Q: The target is a DUF4154 domain-containing protein from Pseudomonadota: MTGRHARRFWLPALFVLGNAIAAPALSAETGAQSRADAVGQVVMGILSYARWPQQPDVIRLCVVGDPAYANALLDGTASPVGLPVRIGVALPDSSRLAEDCDAVYLGGLNEARRQKVLQHIVGRPVLSIVEDDAECAVGAMFCLDVGPERVRFQVNLDSVTRSGVRINPNVLQLSRRRPSP

The starting nanobody is: QVQLVESGGGLVQAGGSLRLSCAASGFIVSFLDMGWYRQAPGKQRELVAAIDISGSTDYGDSVKGRFTISRGNAKNTVYLQMNSLSVEDTAVYYCARGLWVAGTNPWTYLVRYWGQGTQVTVSS

Where do they meet?

A: Mainly along the target strand from Arg86 to Val89 and a helical patch holding Asn71, Leu74 and Asp75. The binder's CDR3 loop makes most of the contacts. Numbering is sequential along each chain and follows no antibody scheme. All structures and binding changes here are computed predictions, not measurements.

Q: Each step starts from the incumbent, the best design so far. What does swapping the binder's asparagine 105 to tyrosine do?

A: Predicted binding is about unchanged, so the incumbent stays. The pose moves, but neither residue keeps hold of the target from this CDR3 position.

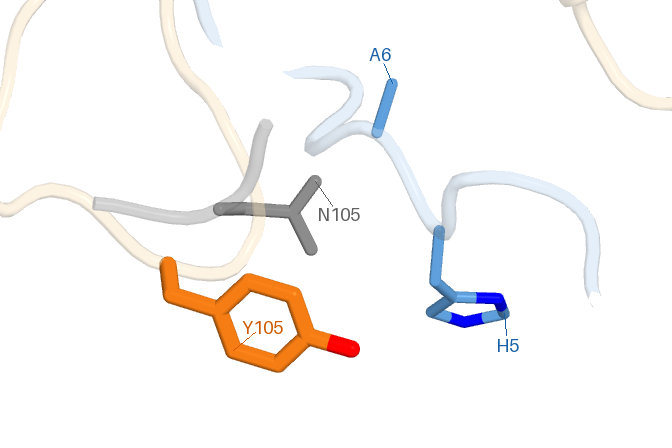
Asparagine 105 (gray) to tyrosine (orange), with target His5 and Ala6 (blue). In every panel, a dashed line is a polar contact in that particular model; the text counts only contacts that most of the models share.

Q: And tryptophan 100 to valine, also in CDR3?

A: That is a predicted loss. Tryptophan lies against target Arg60, Cys62, Arg86, Gly88 and Asp100. In a shifted pose, valine keeps only the Arg86 packing and a backbone hydrogen bond to target Val89, so it is probably too small to cover this surface.

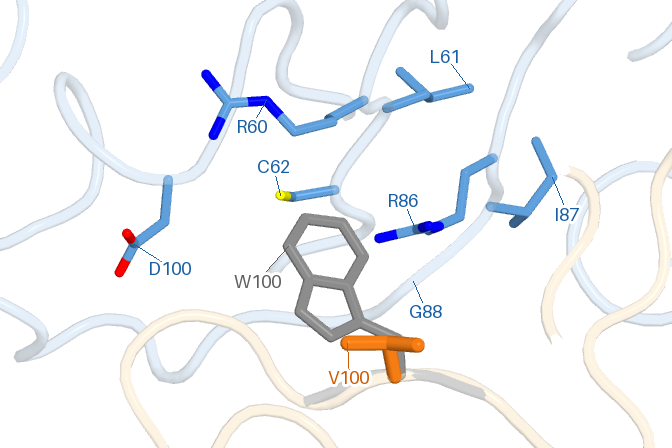
Tryptophan 100 to valine, with target Arg60, Cys62 and Arg86.

Q: What about arginine 97 to isoleucine?

A: The calculation has no real preference, so arginine stays. The hydrogen bond from this CDR3 position to the target's Leu74 backbone goes. As the binder shifts, however, its Phe31 meets target Ser79 and its Leu32 meets target Asp75 and Gly76, which may compensate.

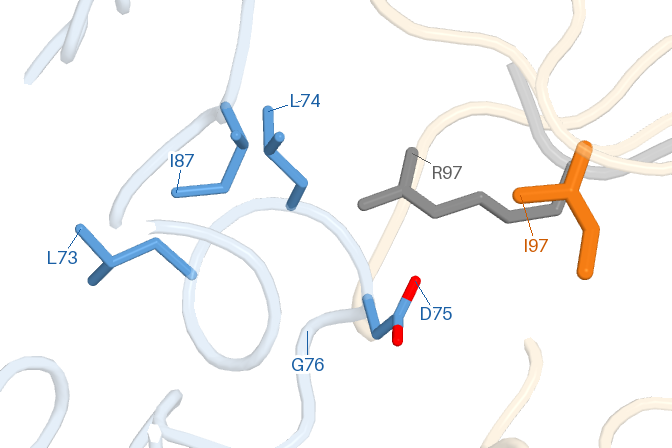
Arginine 97 to isoleucine, with target Leu74, Asp75 and Gly76.

Q: Leucine 32 to tryptophan, with threonine 108 to serine?

A: The pair is predicted to bind more weakly. In CDR1, tryptophan rests on target Asp75 and Gly76, where leucine only grazes Gly76, and binder Arg97 moves its hydrogen bond from the target's Leu74 backbone to that of Asp75. Position 108 in CDR3 has no lasting contact either way. The contacts leave the loss unexplained.

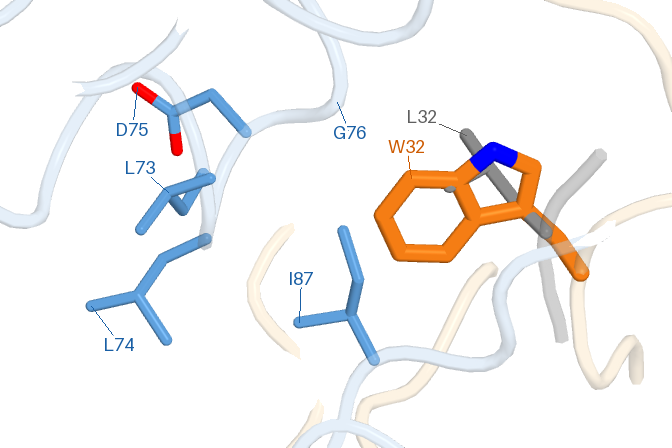
Leucine 32 to tryptophan, with target Asp75 and Gly76.

Q: How do glycine 103 to alanine and threonine 104 to lysine fare?

A: The calculation disfavors these CDR3 swaps. Position 103 keeps its backbone hydrogen bond to target Asp100, and 104 still has no stable partner. The pose changes and binder Leu32 settles against target Gly76, but no clear cause emerges.

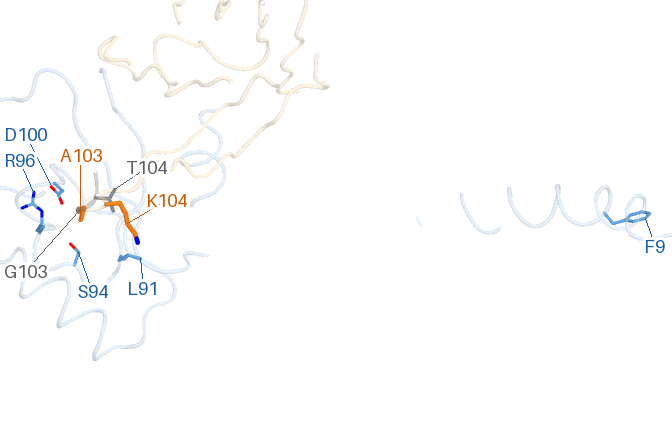
Glycine 103 to alanine and threonine 104 to lysine, with target Arg96 and Asp100.

Q: What happens with arginine 112 to tyrosine?

A: Weaker binding is predicted. This CDR3 arginine hydrogen-bonds to target Asn71, lies against Leu74 and forms a salt bridge with Asp75. Tyrosine keeps the Asn71 and Leu74 contacts and touches target Leu14 and Asp75, but it is uncharged. The extra packing apparently cannot replace the salt bridge.

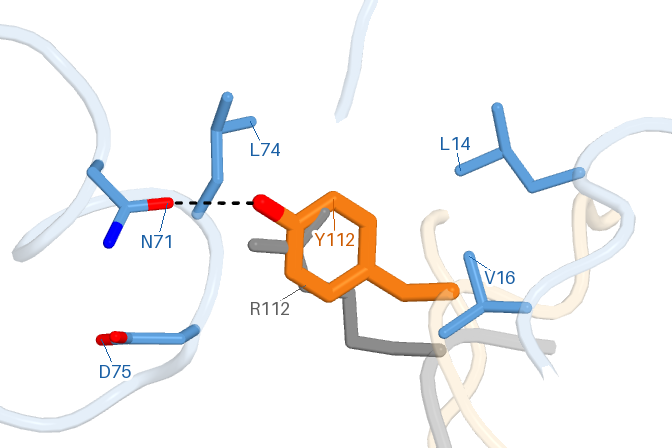
Arginine 112 to tyrosine, with target Asn71, Leu74 and Asp75.

Q: Aspartate 52 to glutamate, plus proline 106 to aspartate?

A: This step gives a predicted loss. The longer glutamate in CDR2 gains a salt bridge to target Arg86, but position 106 in CDR3 loses its light touch there. The binder also shifts, and its Leu99 leaves target Val89. Either swap could be responsible, and a new salt bridge guarantees nothing.

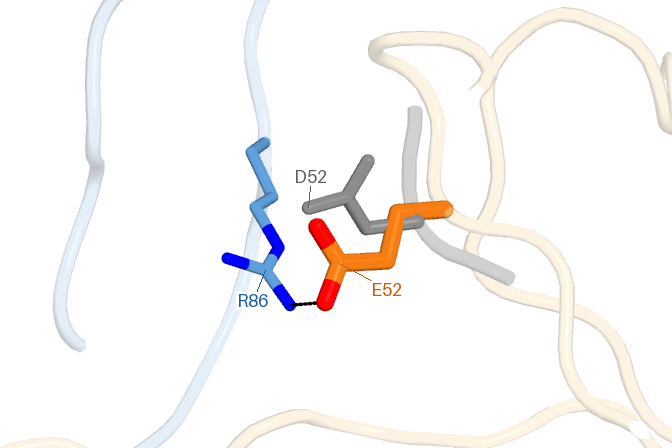
Aspartate 52 to glutamate, with target Arg86.

Q: And tryptophan 100 to phenylalanine?

A: It is predicted to bind more tightly and becomes the incumbent. Phenylalanine still covers target Arg60, Cys62, Arg86 and Gly88, keeps the backbone bond to Val89, and trades Asp100 for Ile87, although binder Leu99 loses contact with target Val89. The smaller ring seems to fit the strand better while offering a breadth that valine lacks.

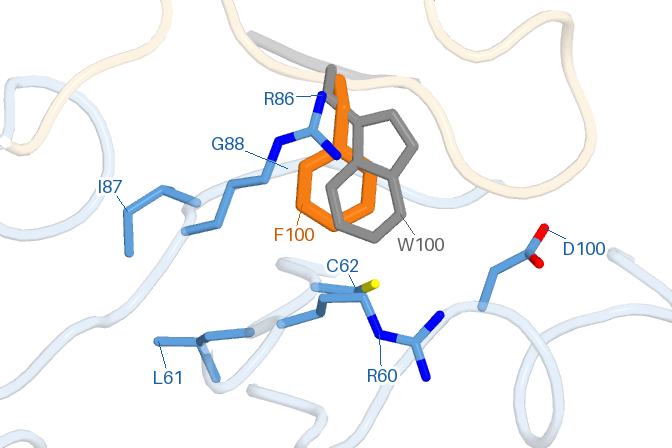
Tryptophan 100 to phenylalanine, with target Arg60, Cys62, Arg86 and Ile87.

Q: What about leucine 99 to asparagine with phenylalanine 100 to glutamate?

A: The predicted loss is large. In the incumbent, Leu99 sits against target Leu74 and Ile87, beside the binder's Phe100 ring. The variant has no reliable pose from which to read contacts, but making both residues polar plausibly removes the interface's hydrophobic center.

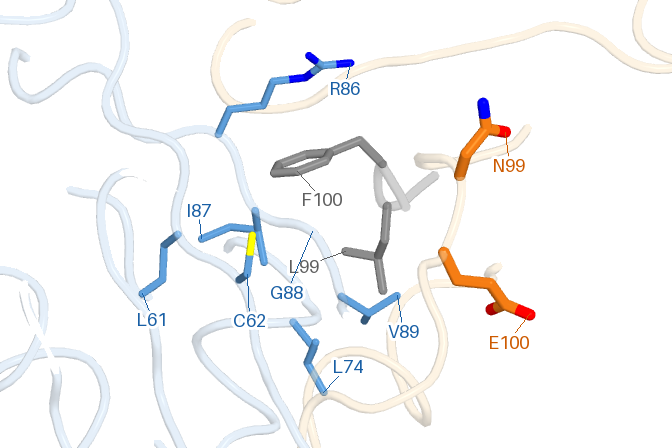
Leucine 99 to asparagine and phenylalanine 100 to glutamate, overlaid on the earlier pose, with target Leu74, Arg86 and Ile87.

Q: Alanine 102 to methionine, with tyrosine 113 to asparagine?

A: This CDR3 pair is strongly disfavored by the calculation. Binder Ala102 normally bonds to the target's Val89 backbone and touches Ala90, while binder Tyr113 packs against and hydrogen-bonds to target Asp75. The variant cannot be placed with confidence, so crowding at 102 and lost reach at 113 are only possibilities.

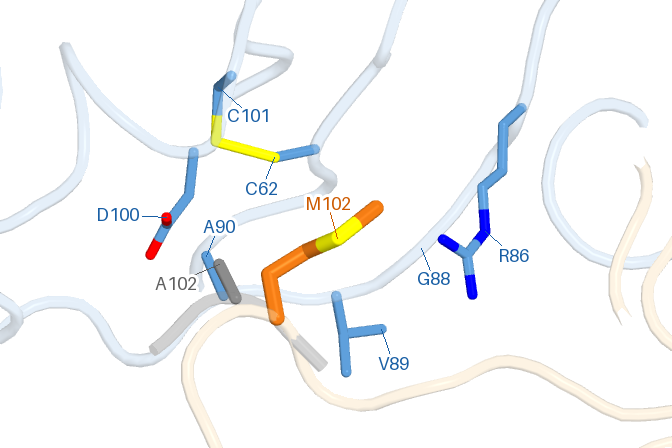
Alanine 102 to methionine, with target Val89 and Ala90.

Q: How about glycine 26 to serine and arginine 112 to asparagine?

A: That variant is predicted to bind more weakly. Position 26 in CDR1 skims target Thr77 either way. Asparagine bonds to the target's Leu74 backbone but gives up Asn71 and the Asp75 salt bridge. As with tyrosine, the missing charge is a likely cause.

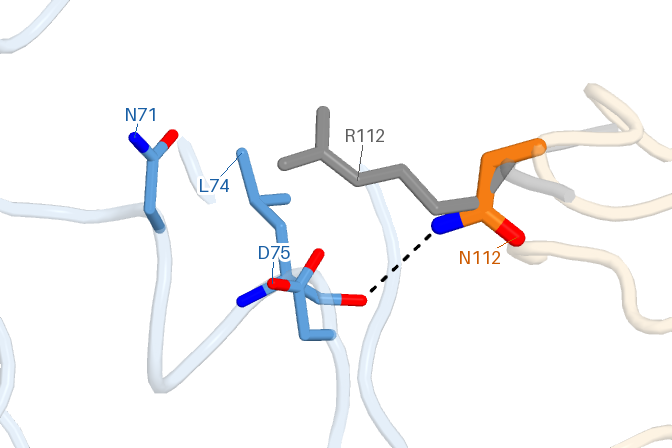
Arginine 112 to asparagine, with target Asn71, Leu74 and Asp75.

Q: Leucine 32 to valine, plus aspartate 52 to threonine?

A: That is a predicted gain, and both swaps carry forward. Threonine packs against target Arg86, which aspartate only brushes, while valine stays lightly on target Gly76 and leaves Asp75. The closer packing may help, though neither swap is tested alone.

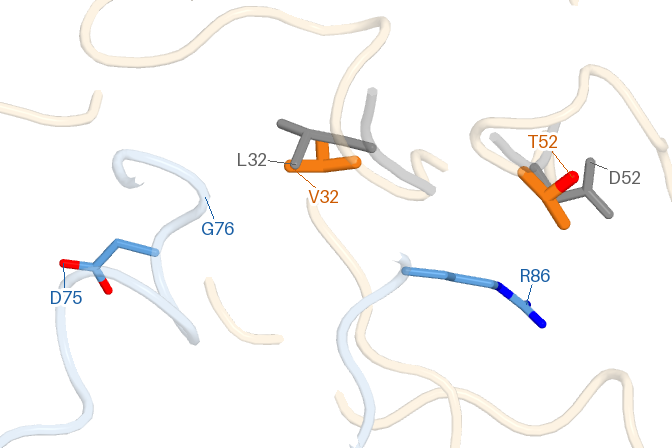
Leucine 32 to valine and aspartate 52 to threonine, with target Asp75, Gly76 and Arg86.

Q: What does alanine 102 to proline do?

A: It is predicted to bind far more weakly. The pose moves, position 102 loses target Val89 and Ala90, and binder Val101 also leaves Val89. Proline has no backbone NH to donate and restricts the chain's shape, so it probably breaks the pairing with the target strand.

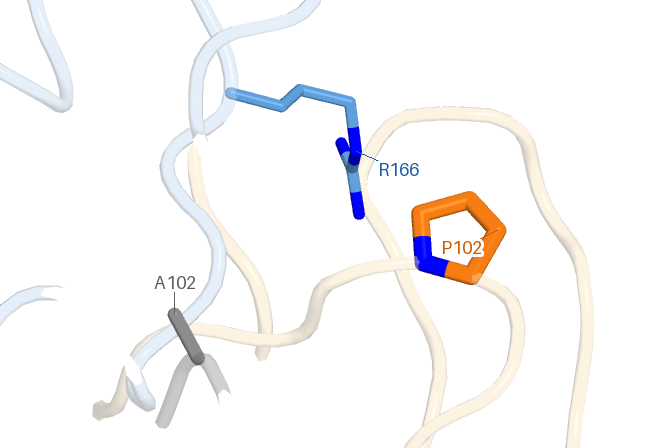
Alanine 102 to proline, with the old binder overlaid on the new pose and target Arg166 shown.

Q: And glycine 26 to alanine with arginine 97 to leucine?

A: The calculation favors the pair, and both join the incumbent. Position 26 still just grazes target Thr77. Leucine replaces the hydrogen bond to target Leu74 with faint contact on Leu74 and Asp75, and binder Phe100 gains a backbone bond to target Ile87. Better strand pairing may explain the gain, but isoleucine at 97 is neutral in the earlier step, so removing arginine cannot simply take the credit.

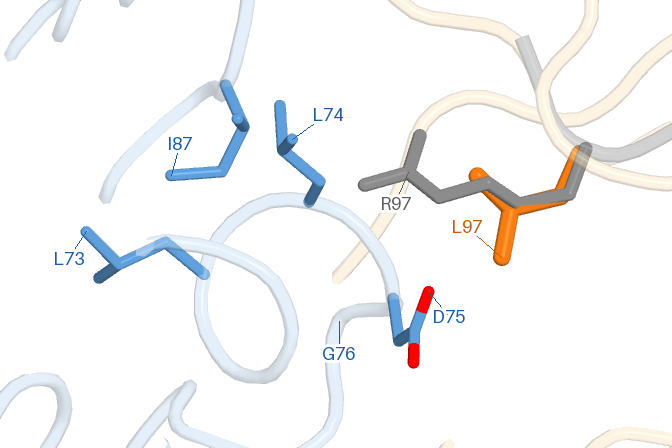
Arginine 97 to leucine, with target Leu74, Asp75 and Ile87.

Q: What about phenylalanine 100 to tryptophan in this incumbent?

A: A loss is predicted, so phenylalanine stays. Tryptophan gives up both packing and backbone bonding with target Ile87, and binder Leu110 loses target Val89. This agrees with the earlier comparison of the two rings.

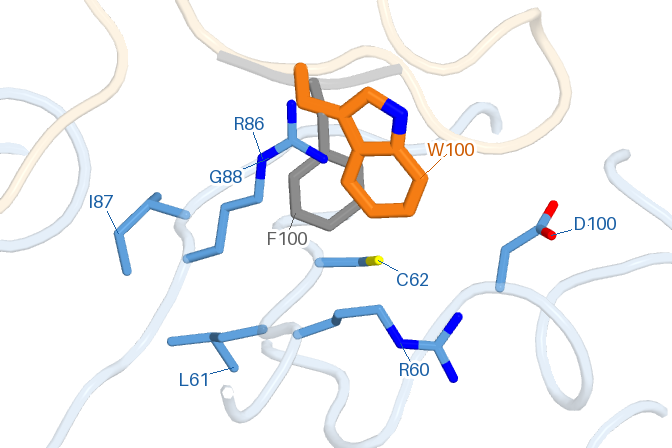
Phenylalanine 100 to tryptophan, with target Arg60, Arg86 and Ile87.

Q: Which design is best overall?

A: The one carrying Ala26, Val32, Thr52, Leu97 and Phe100. It is predicted to bind far more tightly than the start, with a confidently modelled interface: QVQLVESGGGLVQAGGSLRLSCAASAFIVSFVDMGWYRQAPGKQRELVAAITISGSTDYGDSVKGRFTISRGNAKNTVYLQMNSLSVEDTAVYYCALGLFVAGTNPWTYLVRYWGQGTQVTVSS

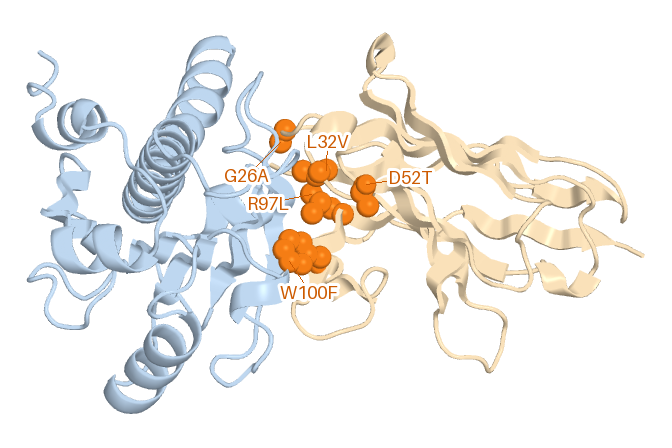
The final complex, with the target pale blue, the binder pale orange and changed side chains as orange spheres.

Q: So what does this target want from a binder?

A: The predictions favor a CDR3 whose backbone pairs with target Ile87 and Val89. On the binder, that goes with phenylalanine at 100, hydrophobic leucine at 99 and small alanine at 102. Target Asp75 is best met by the binder's positive Arg112, with Tyr113 alongside, though 99 and 113 are only tested in paired swaps.

Around target Arg86, the favored binder keeps its Asp33 salt bridge and Ile53 packing, both untested. It also carries Thr52 with Val32, and Leu97 with Ala26, each supported as a pair.

The predictions argue against proline at 102, valine or tryptophan at 100, polar residues at 99 and 100 together, and losing the charge at 112.